# Minibinder substitutions against a HAD-IA family hydrolase

The target is a HAD-IA family hydrolase from Enterobacterales.

Target sequence: PYFFTTECVNEIKVLAMENLRHVKAIPGAIDFIKKIPSDRYAIVTSGAKKISMQSVVNAGLPVPDYMISAEDVTHGKPDPEPYLKAARMLGVNPDECLVFEDAESGIRSAQSAGMQVIVINHSCYSHVDNTLIQLPDYRNMTVTMGNKLIELNW

Starting binder sequence: SSFADELEALLDSIDFKSEEDRESFRNVIELLRGVPDLTAEEFAEYVIAAAKKYGLKVSKEQAIKVYREMEKENQ

This is the structural model for those sequences.
């Protein structure tokens, strides 16, 4: 199998869970998020902060250190602002970020921010940029922690 | 401020394994501070839930003390 080698793995600081209601329905998502140190990712959602926090707790996800929600931005997805703000909170450059997205507006938001994107295409929508890595879910995602790198394999 | 004092007291009461974990928990409390319309019970529930990722216990009463100071400063 092919491995995705990423030199920016220590800098994977922005994880986009666009629709927190769906996180339980995506196989492997909760287990994957639990493997990433909480200071190395942010939740970026178009939803309201209180509802999103409720969804996190109800899903059994760890309470995140960082969340960008609708209240935190002037322009939401597909504008790059939400992801740029998340990168600033994490203290990283956009080119050091890897985004997991499942919605076209979020994919465009992350790309406009200059970030790498892995598309989670659980719902099989048809017009995703085919130059992007696409996975159906997180089940085969393995995480290996180094001193400064997070190595992801699928 | 009173919120700052109670937050530091809460953090000091917890035996964190590292300074990184202490700061991470601080970030969580600051995130919760920004969630609109939380009740004391909701805030305490989320603080207790957040402590679980460190294997730590936080009393509901201590979380509510932090909430009360947070609410006073929002006035």
């Amino acid at each position: 199998p092919y491995f995705f080698t990423t030199e920016c793995v220590n800098e994977i600081k922005v994880l986009a869970m666009e629709n927190l209601r769906h996180v339980k329905a995506i196989p492997g998502a909760i287990d994957f998020i639990k493997k990433i140190p909480s200071d190395r990712y942010a939740i970026v959602t178009s939803g309201a902060k209180k509802i999103s926090m409720q969804s996190v707790v109800n899903a059994g996800l760890p309470v995140p250190d960082y969340m960008i929600s609708a209240e935190d931005v002037t322009h939401g997805k597909p504008d790059p602002e939400p992801y740029l703000k998340a990168a600033r909170m994490l203290g990283v450059n956009p080119d050091e970020c890897l985004v997991f997205e499942d919605a076209e507006s979020g994919i465009r938001s992350a790309q406009s921010a200059g970030m790498q994107v892995i598309v989670i295409n659980h719902s099989c929508y048809s017009h995703v940029d085919n130059t992007l890595i696409q996975l159906p879910d997180y089940r085969n995602m393995t995480v290996t922690m180094g001193n400064k790198l997070i190595e992801l394999n699928w | 401020s009173s919120f700052a004092d109670e937050l530091e007291a809460l953090l000091d009461s917890i035996d964190f394994k590292s300074e990184e974990d202490r700061e991470s928990f601080r970030n969580v409390i600051e995130l919760l501070r920004g969630v609109p319309d939380l009740t004391a019970e909701e805030f305490a529930e989320y603080v207790i839930a957040a402590a679980k990722k460190y294997g730590l216990k936080v009393s509901k009463e201590q979380a509510i003390k932090v909430y009360r100071e947070m609410e006073k400063e929002n006035q």

All structures and effects on binding described here were computed, and none was measured in an experiment.

## Helix 2 and its neighbors

The first variant combined N27D, V35L and E42R in the binder. N27, on helix 2, had packed against target D65 and Y66 and hydrogen-bonded to the latter. Loop residue V35 had rested on target K49 and K50, and E42, on helix 3, had formed a salt bridge with that same K50.

The result was a large predicted loss, with no reliable binding pose. Charge repulsion is a plausible cause, since D27 would sit beside the target's aspartate and R42 beside its lysine.

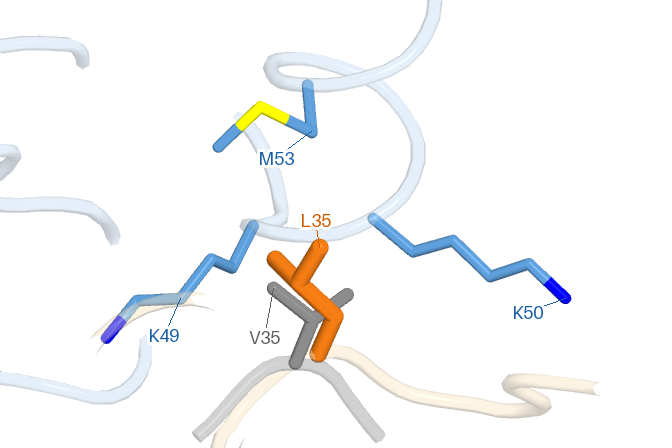
V35L, overlaid on the earlier pose near target K49, K50 and M53, with the old side chain gray, the new one orange and target residues blue. These views use one predicted model apiece and draw its polar contacts as dashes; only those that persist from model to model count as bonds in the text.

Next, L31D and K53R were applied to the starting design. Binder L31, on helix 2, had nestled among target K49, M53, P64 and M67. Binder K53, on helix 3, had hydrogen-bonded to target S38 and the V63 backbone and paired with D65.

This variant was far inferior by the score and could not be placed confidently. Burying a carboxylate in a largely nonpolar patch was probably costly, although the arginine may have contributed.

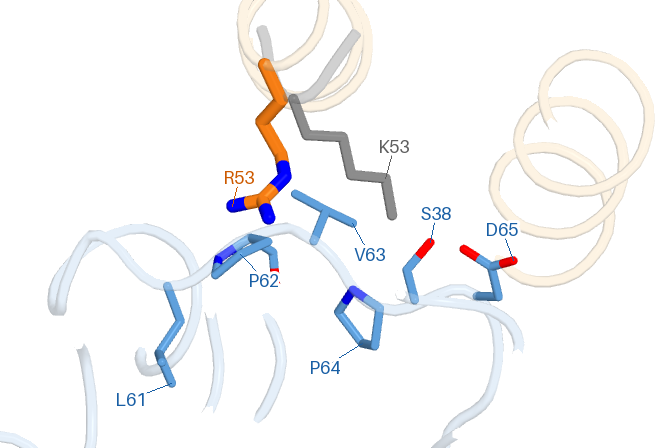
K53R, overlaid on the earlier pose near target S38, V63 and D65.

L31G with K53R replaced the same leucine and lysine, again in the starting design. It too underperformed badly in silico, leaving the pose uncertain. Glycine offers no side chain for packing and tends to destabilize helices, but with K53R in both variants, the effects of the two positions could not be separated.

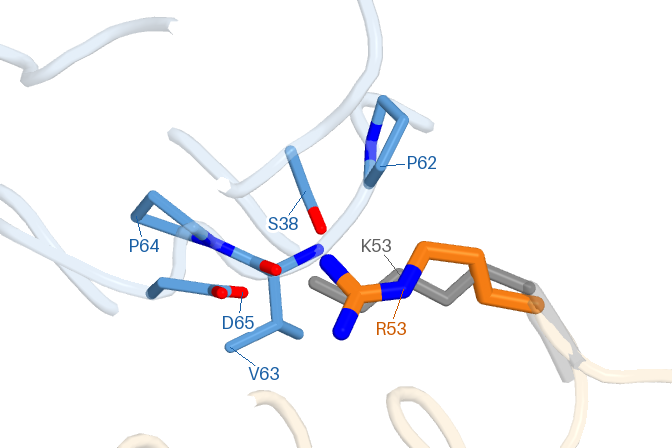
K53R from the L31G variant, overlaid on the earlier pose beside target S38 and P62 through D65.

S24G and Y46L followed. Binder S24, on helix 2, had hydrogen-bonded to target S38 and D65, while Y46, on helix 3, had lain against target M53 and V57.

The model rated this pair much less likely to bind and found no convincing pose. Losing the serine hydroxyl, the broad aromatic surface or both could account for that.

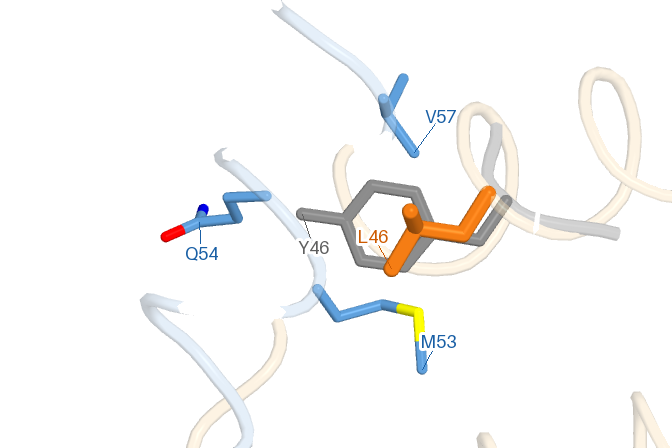
Y46L beside target M53, Q54 and V57.

Another variant brought together S24L, L31Y and L38E. Besides the hydrogen-bonding S24 and the packed L31, it replaced a binder loop leucine that had leaned on target K50.

A large predicted loss followed, again without a dependable pose, so the starting design remained the best so far. Leucine cannot make the serine's hydrogen bonds, tyrosine may have crowded its site, and glutamate offers less nonpolar surface to the stem of a lysine.

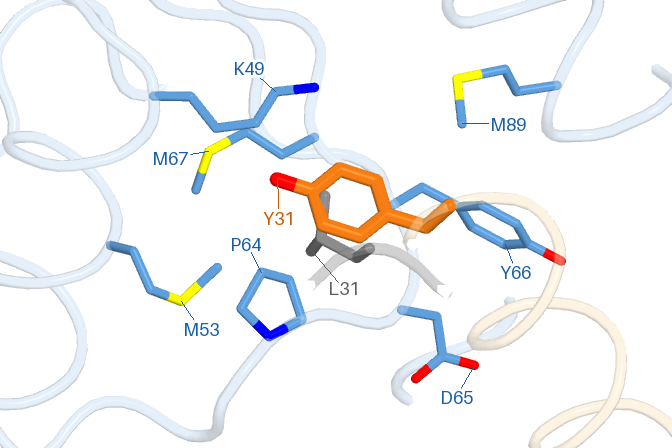
L31Y, overlaid on the earlier pose among target K49, M53, P64 and M67.

## The edges of the interface and the target's M53 patch

E20R was paired with V35I. Binder E20, on helix 2, had made no consistent contact with the target, and V35 had touched target K49 and K50.

This variant was far superior by the score and became the best design so far, carrying both substitutions forward. R20 formed a salt bridge with target D39, despite lying near the like-charged R40. I35 kept the valine's contacts and also reached target M53. Either the new charge pair or the fuller packing could have driven the gain.

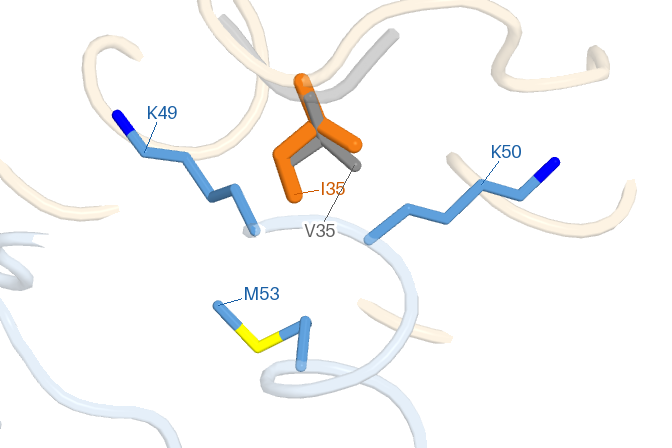
V35I against target K49, K50 and M53.

D15P and Y46F were made on that background. Binder D15 sat in a loop without steady target contacts, whereas Y46 had covered target M53 and V57.

The pair outperformed the best design so far in silico, and both were kept. F46 retained the ring's packing and added target Q54, suggesting that the hydroxyl was dispensable. Binder N27 also gained a hydrogen bond to target D65, and L31 reached target Y66. P15 stayed off the interface, though it may have stiffened its loop.

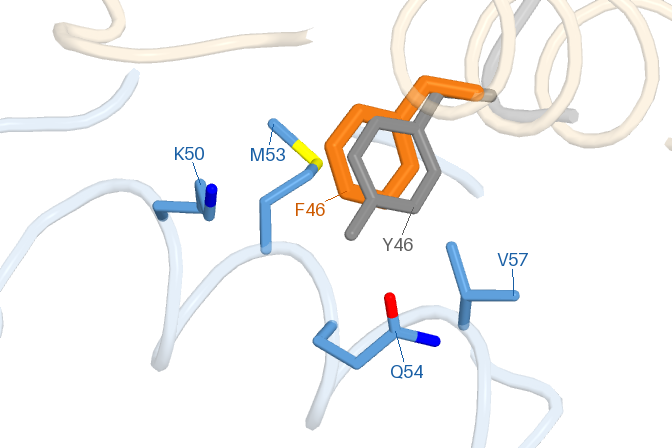
Y46F beside target K50, M53, Q54 and V57.

## Backbone contacts and the polar rim

The next substitutions were V28N and D37E. Binder V28, on helix 2, had packed against target V63 and D65, and loop residue D37 had made a backbone hydrogen bond with target K50.

The variant was less likely to bind, by the model. E37 preserved the backbone bond, and N28 hydrogen-bonded to target D65 and the backbone of V63 and P64. However, neighboring binder N27 lost its hydrogen bonds to target D65 and Y66, along with its packing on Y66. The new bonds may have come at the expense of more useful ones.

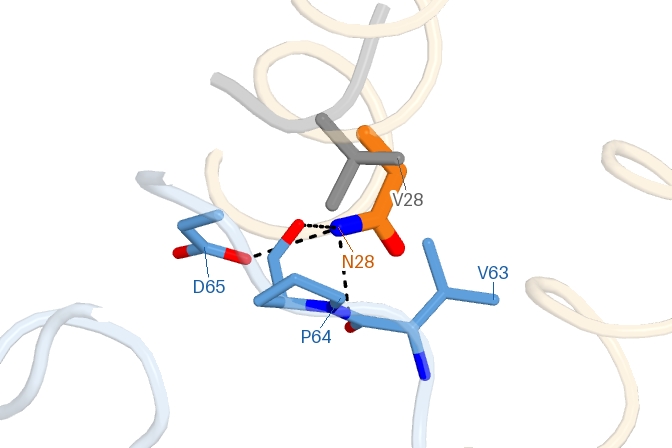
V28N beside target V63, P64 and D65.

R20M and E45M introduced methionines on both binder helices. R20 had packed on target P37 and paired with D39, while E45, on helix 3, had only brushed target Q54.

This was a predicted loss. M20 merely grazed target D39, and M45 did no more at Q54 than the glutamate had. Binder N27, L31 and K53 also gave up contacts with target D65, Y66 and S38, respectively. The missing salt bridge seems the simplest explanation.

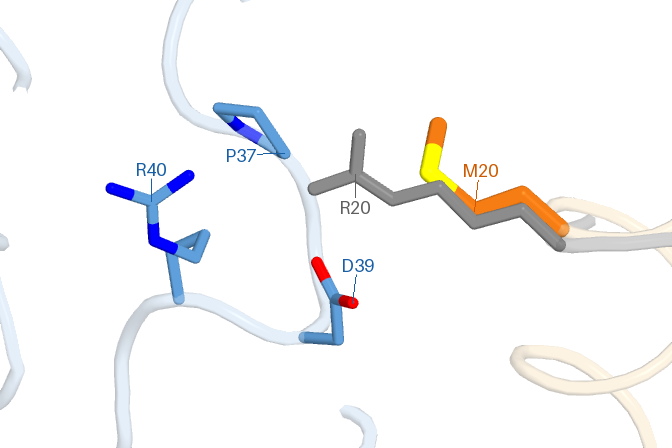
R20M near target P37, D39 and R40.

E45S and A50L both altered binder helix 3, where E45 had skimmed target Q54 and A50 had sat against target V63.

The combination was markedly inferior by the score. S45 had no steady contact, and L50 still touched target V63. Although binder E42 gained packing on target K50, L31 lost its packing on target P64, L32 on target M53, and K53 on target S38. The larger leucine may have wedged the surfaces apart.

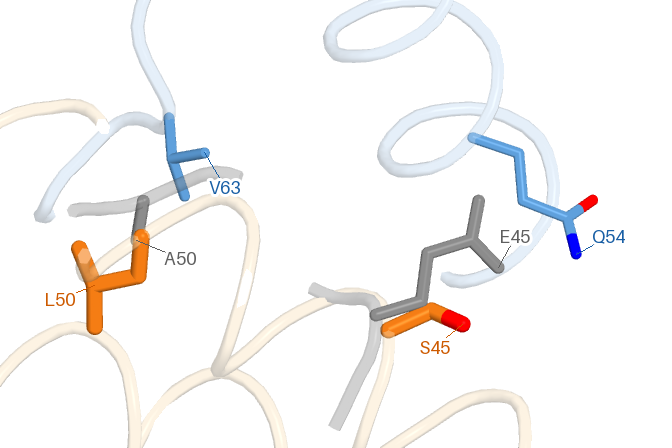
A50L and E45S with target V63 and Q54.

D37W and E42G changed the binder's acidic residues around target K50, which had made a backbone hydrogen bond with D37 and a salt bridge with E42.

The model judged binding far less likely and settled on no trustworthy pose. Removing both negative charges probably left the target lysine poorly complemented, and the tryptophan's bulk or a glycine within helix 3 could have added to the cost.

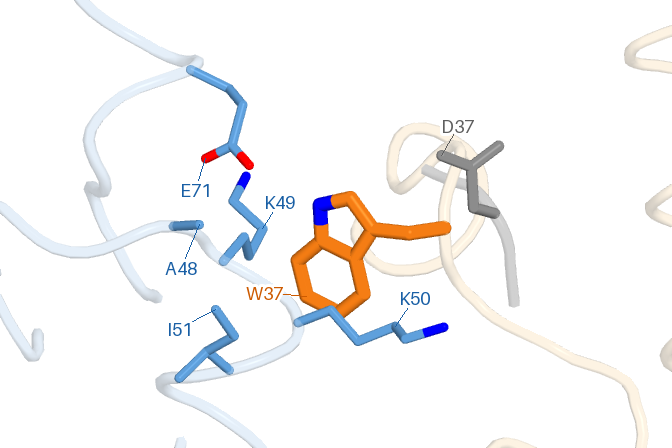
D37W, overlaid on the earlier pose near target K49, K50 and E71.

## Along helix 2 and across to helix 3

R20K, S24T and N27W ran along one face of binder helix 2. R20 had engaged target P37 and D39, S24 had hydrogen-bonded to target S38 and D65, and N27 to target D65 and Y66.

The variant underperformed by a wide margin in silico. K20 kept the salt bridge but not the packing on target P37, and T24 scarcely reached target D65. W27 packed on target D65 and Y66, but hydrogen-bonded only to the D65 backbone. Binder L31 and K53 lost contacts too, suggesting that this polar patch had little room for added bulk.

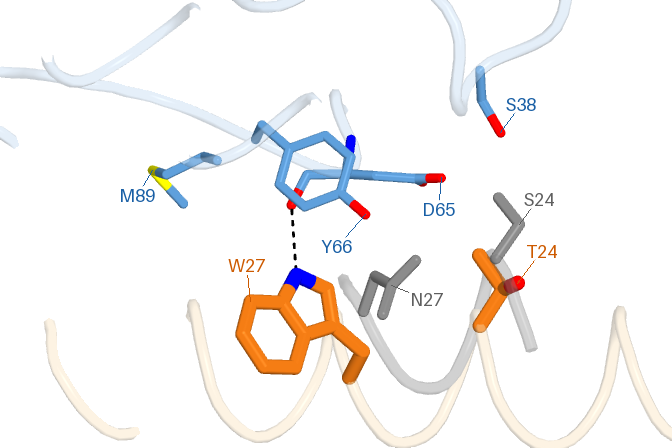
N27W and S24T near target S38, D65 and Y66.

V28S, L32I and N74Q came next. On binder helix 2, V28 had contacted target V63 and D65, and L32 had rested on target M53. N74, on helix 4, had no steady target contact.

This gave a predicted gain, and all three substitutions entered the best design so far. S28 hydrogen-bonded to the target P64 backbone, I32 lightly touched target M53 and V63, and Q74 remained uninvolved. Serine may have supplied a backbone bond without disturbing binder N27, unlike the larger asparagine, but its contribution was not isolated.

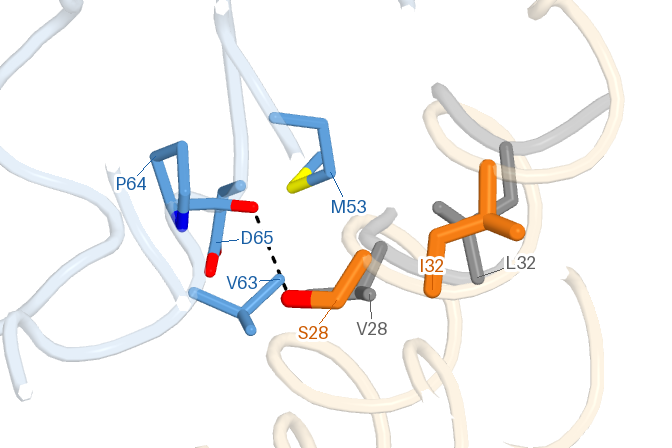
V28S and L32I near target M53, V63, P64 and D65.

I35A and F46L shrank the binder's nonpolar side chains around target M53. I35 had also touched target K49 and K50, and F46 had extended to target Q54 and V57.

The predicted loss was large. A35 no longer reached target M53, and L46 touched only that residue. Binder S28 and I32 gained contacts with target V63, but R20, L31 and E45 each lost some. Thinner coverage of the hydrophobic patch was the likely cause, consistent with the earlier Y46L variant.

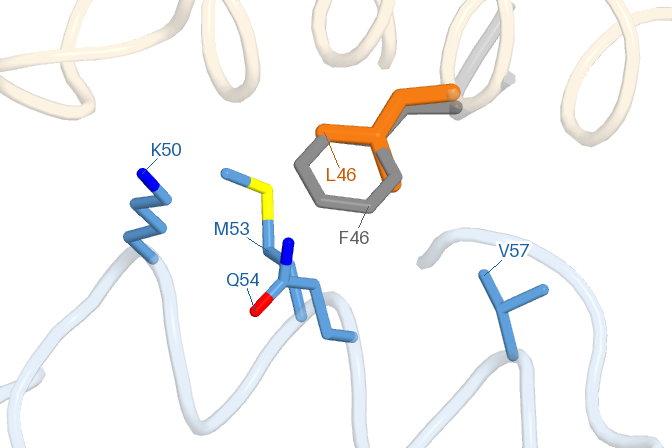
F46L beside target M53, Q54 and V57.

S28A was combined with P36E and E42M. Binder S28 had bonded to the target P64 backbone, loop residue P36 had grazed target K50 and E71, and E42 had paired with target K50.

This variant was inferior by the score. A28 only skimmed target V63, P64 and D65, E36 hardly touched target K50, and M42 packed on that lysine without a salt bridge. Binder N27 also lost its hydrogen bond to target D65. Light packing apparently could not replace those polar interactions.

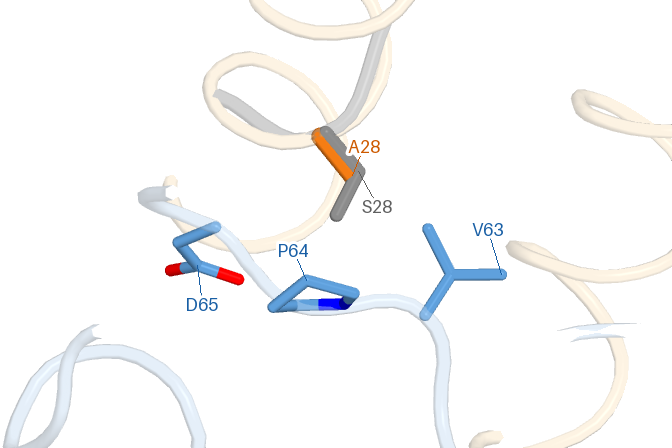
S28A near target V63, P64 and D65.

## The connecting loop and helix 3

L38R, E45D and K53R were then tested together. Binder L38 had packed on target K50, E45 by now hydrogen-bonded to target Q54, and K53 had engaged target S38, P62, V63 and D65.

The variant was much less likely to bind, by the model, and its pose was unresolved. R38 would put positive charge next to target K50, while R53 might not fit the lysine's network of bonds.

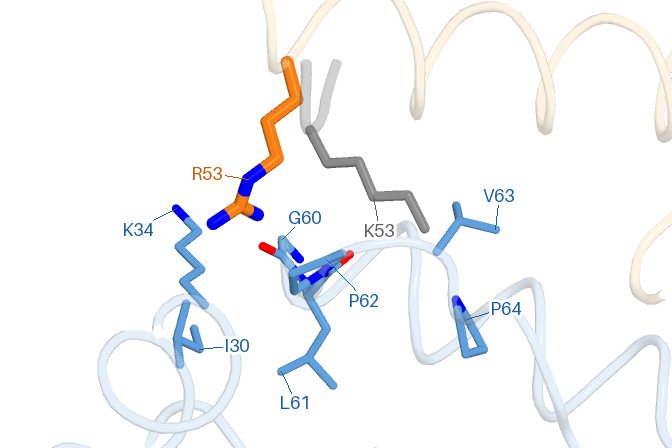
K53R, overlaid on the earlier pose near target P62, V63 and P64.

I14L and E45Q replaced a binder loop residue with no steady target contact and the glutamate bonded to target Q54.

The score was essentially unchanged, and neither substitution was adopted. L14 stayed clear of the target, while Q45 only brushed target Q54 and V57. The glutamate's hydrogen bond therefore seemed to contribute little.

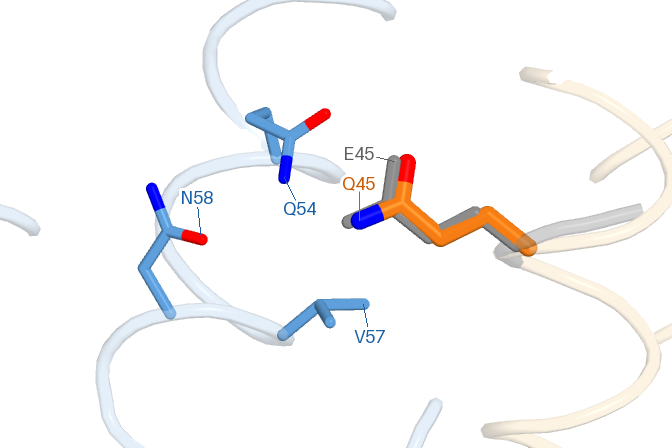
E45Q near target Q54, V57 and N58.

## What the predictions favor

The best design overall carried D15P, E20R, V28S, L32I, V35I, Y46F and N74Q. It was far superior to the start by the score, with a confidently modelled interface.

Final binder sequence: SSFADELEALLDSIPFKSERDRESFRNSIELIRGIPDLTAEEFAEFVIAAAKKYGLKVSKEQAIKVYREMEKEQQ

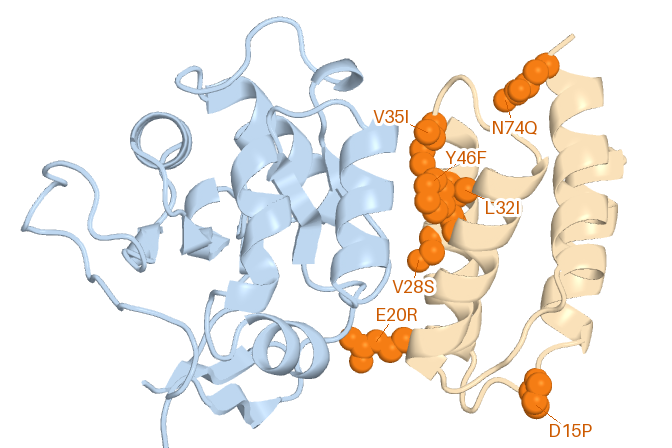
The final complex, with the target pale blue, the binder pale orange and side chains that differ from the start as orange spheres.

Since substitutions always came in groups, the preferences at individual positions are inferences. The predictions favor a well-filled hydrophobic center around target M53, with leucine at binder position 31, isoleucine at 35 and an aromatic ring at 46. A small alanine at binder position 50 suits the close approach to target V63.

Around that center, they favor compact hydrogen-bonding residues at binder S24, S28 and N27, facing target S38 and the stretch from P64 to Y66. Charges should be complementary, with binder R20 opposite target D39, binder K53 opposite target D65, and binder E42 opposite target K50, supported by binder D37 and L38. Binder position 45 appears more forgiving.

The changes to avoid, by the model, are shrinking or charging the hydrophobic center, crowding the polar patch or binder position 50, putting glycine in the contact helices, and removing or reversing the salt bridges.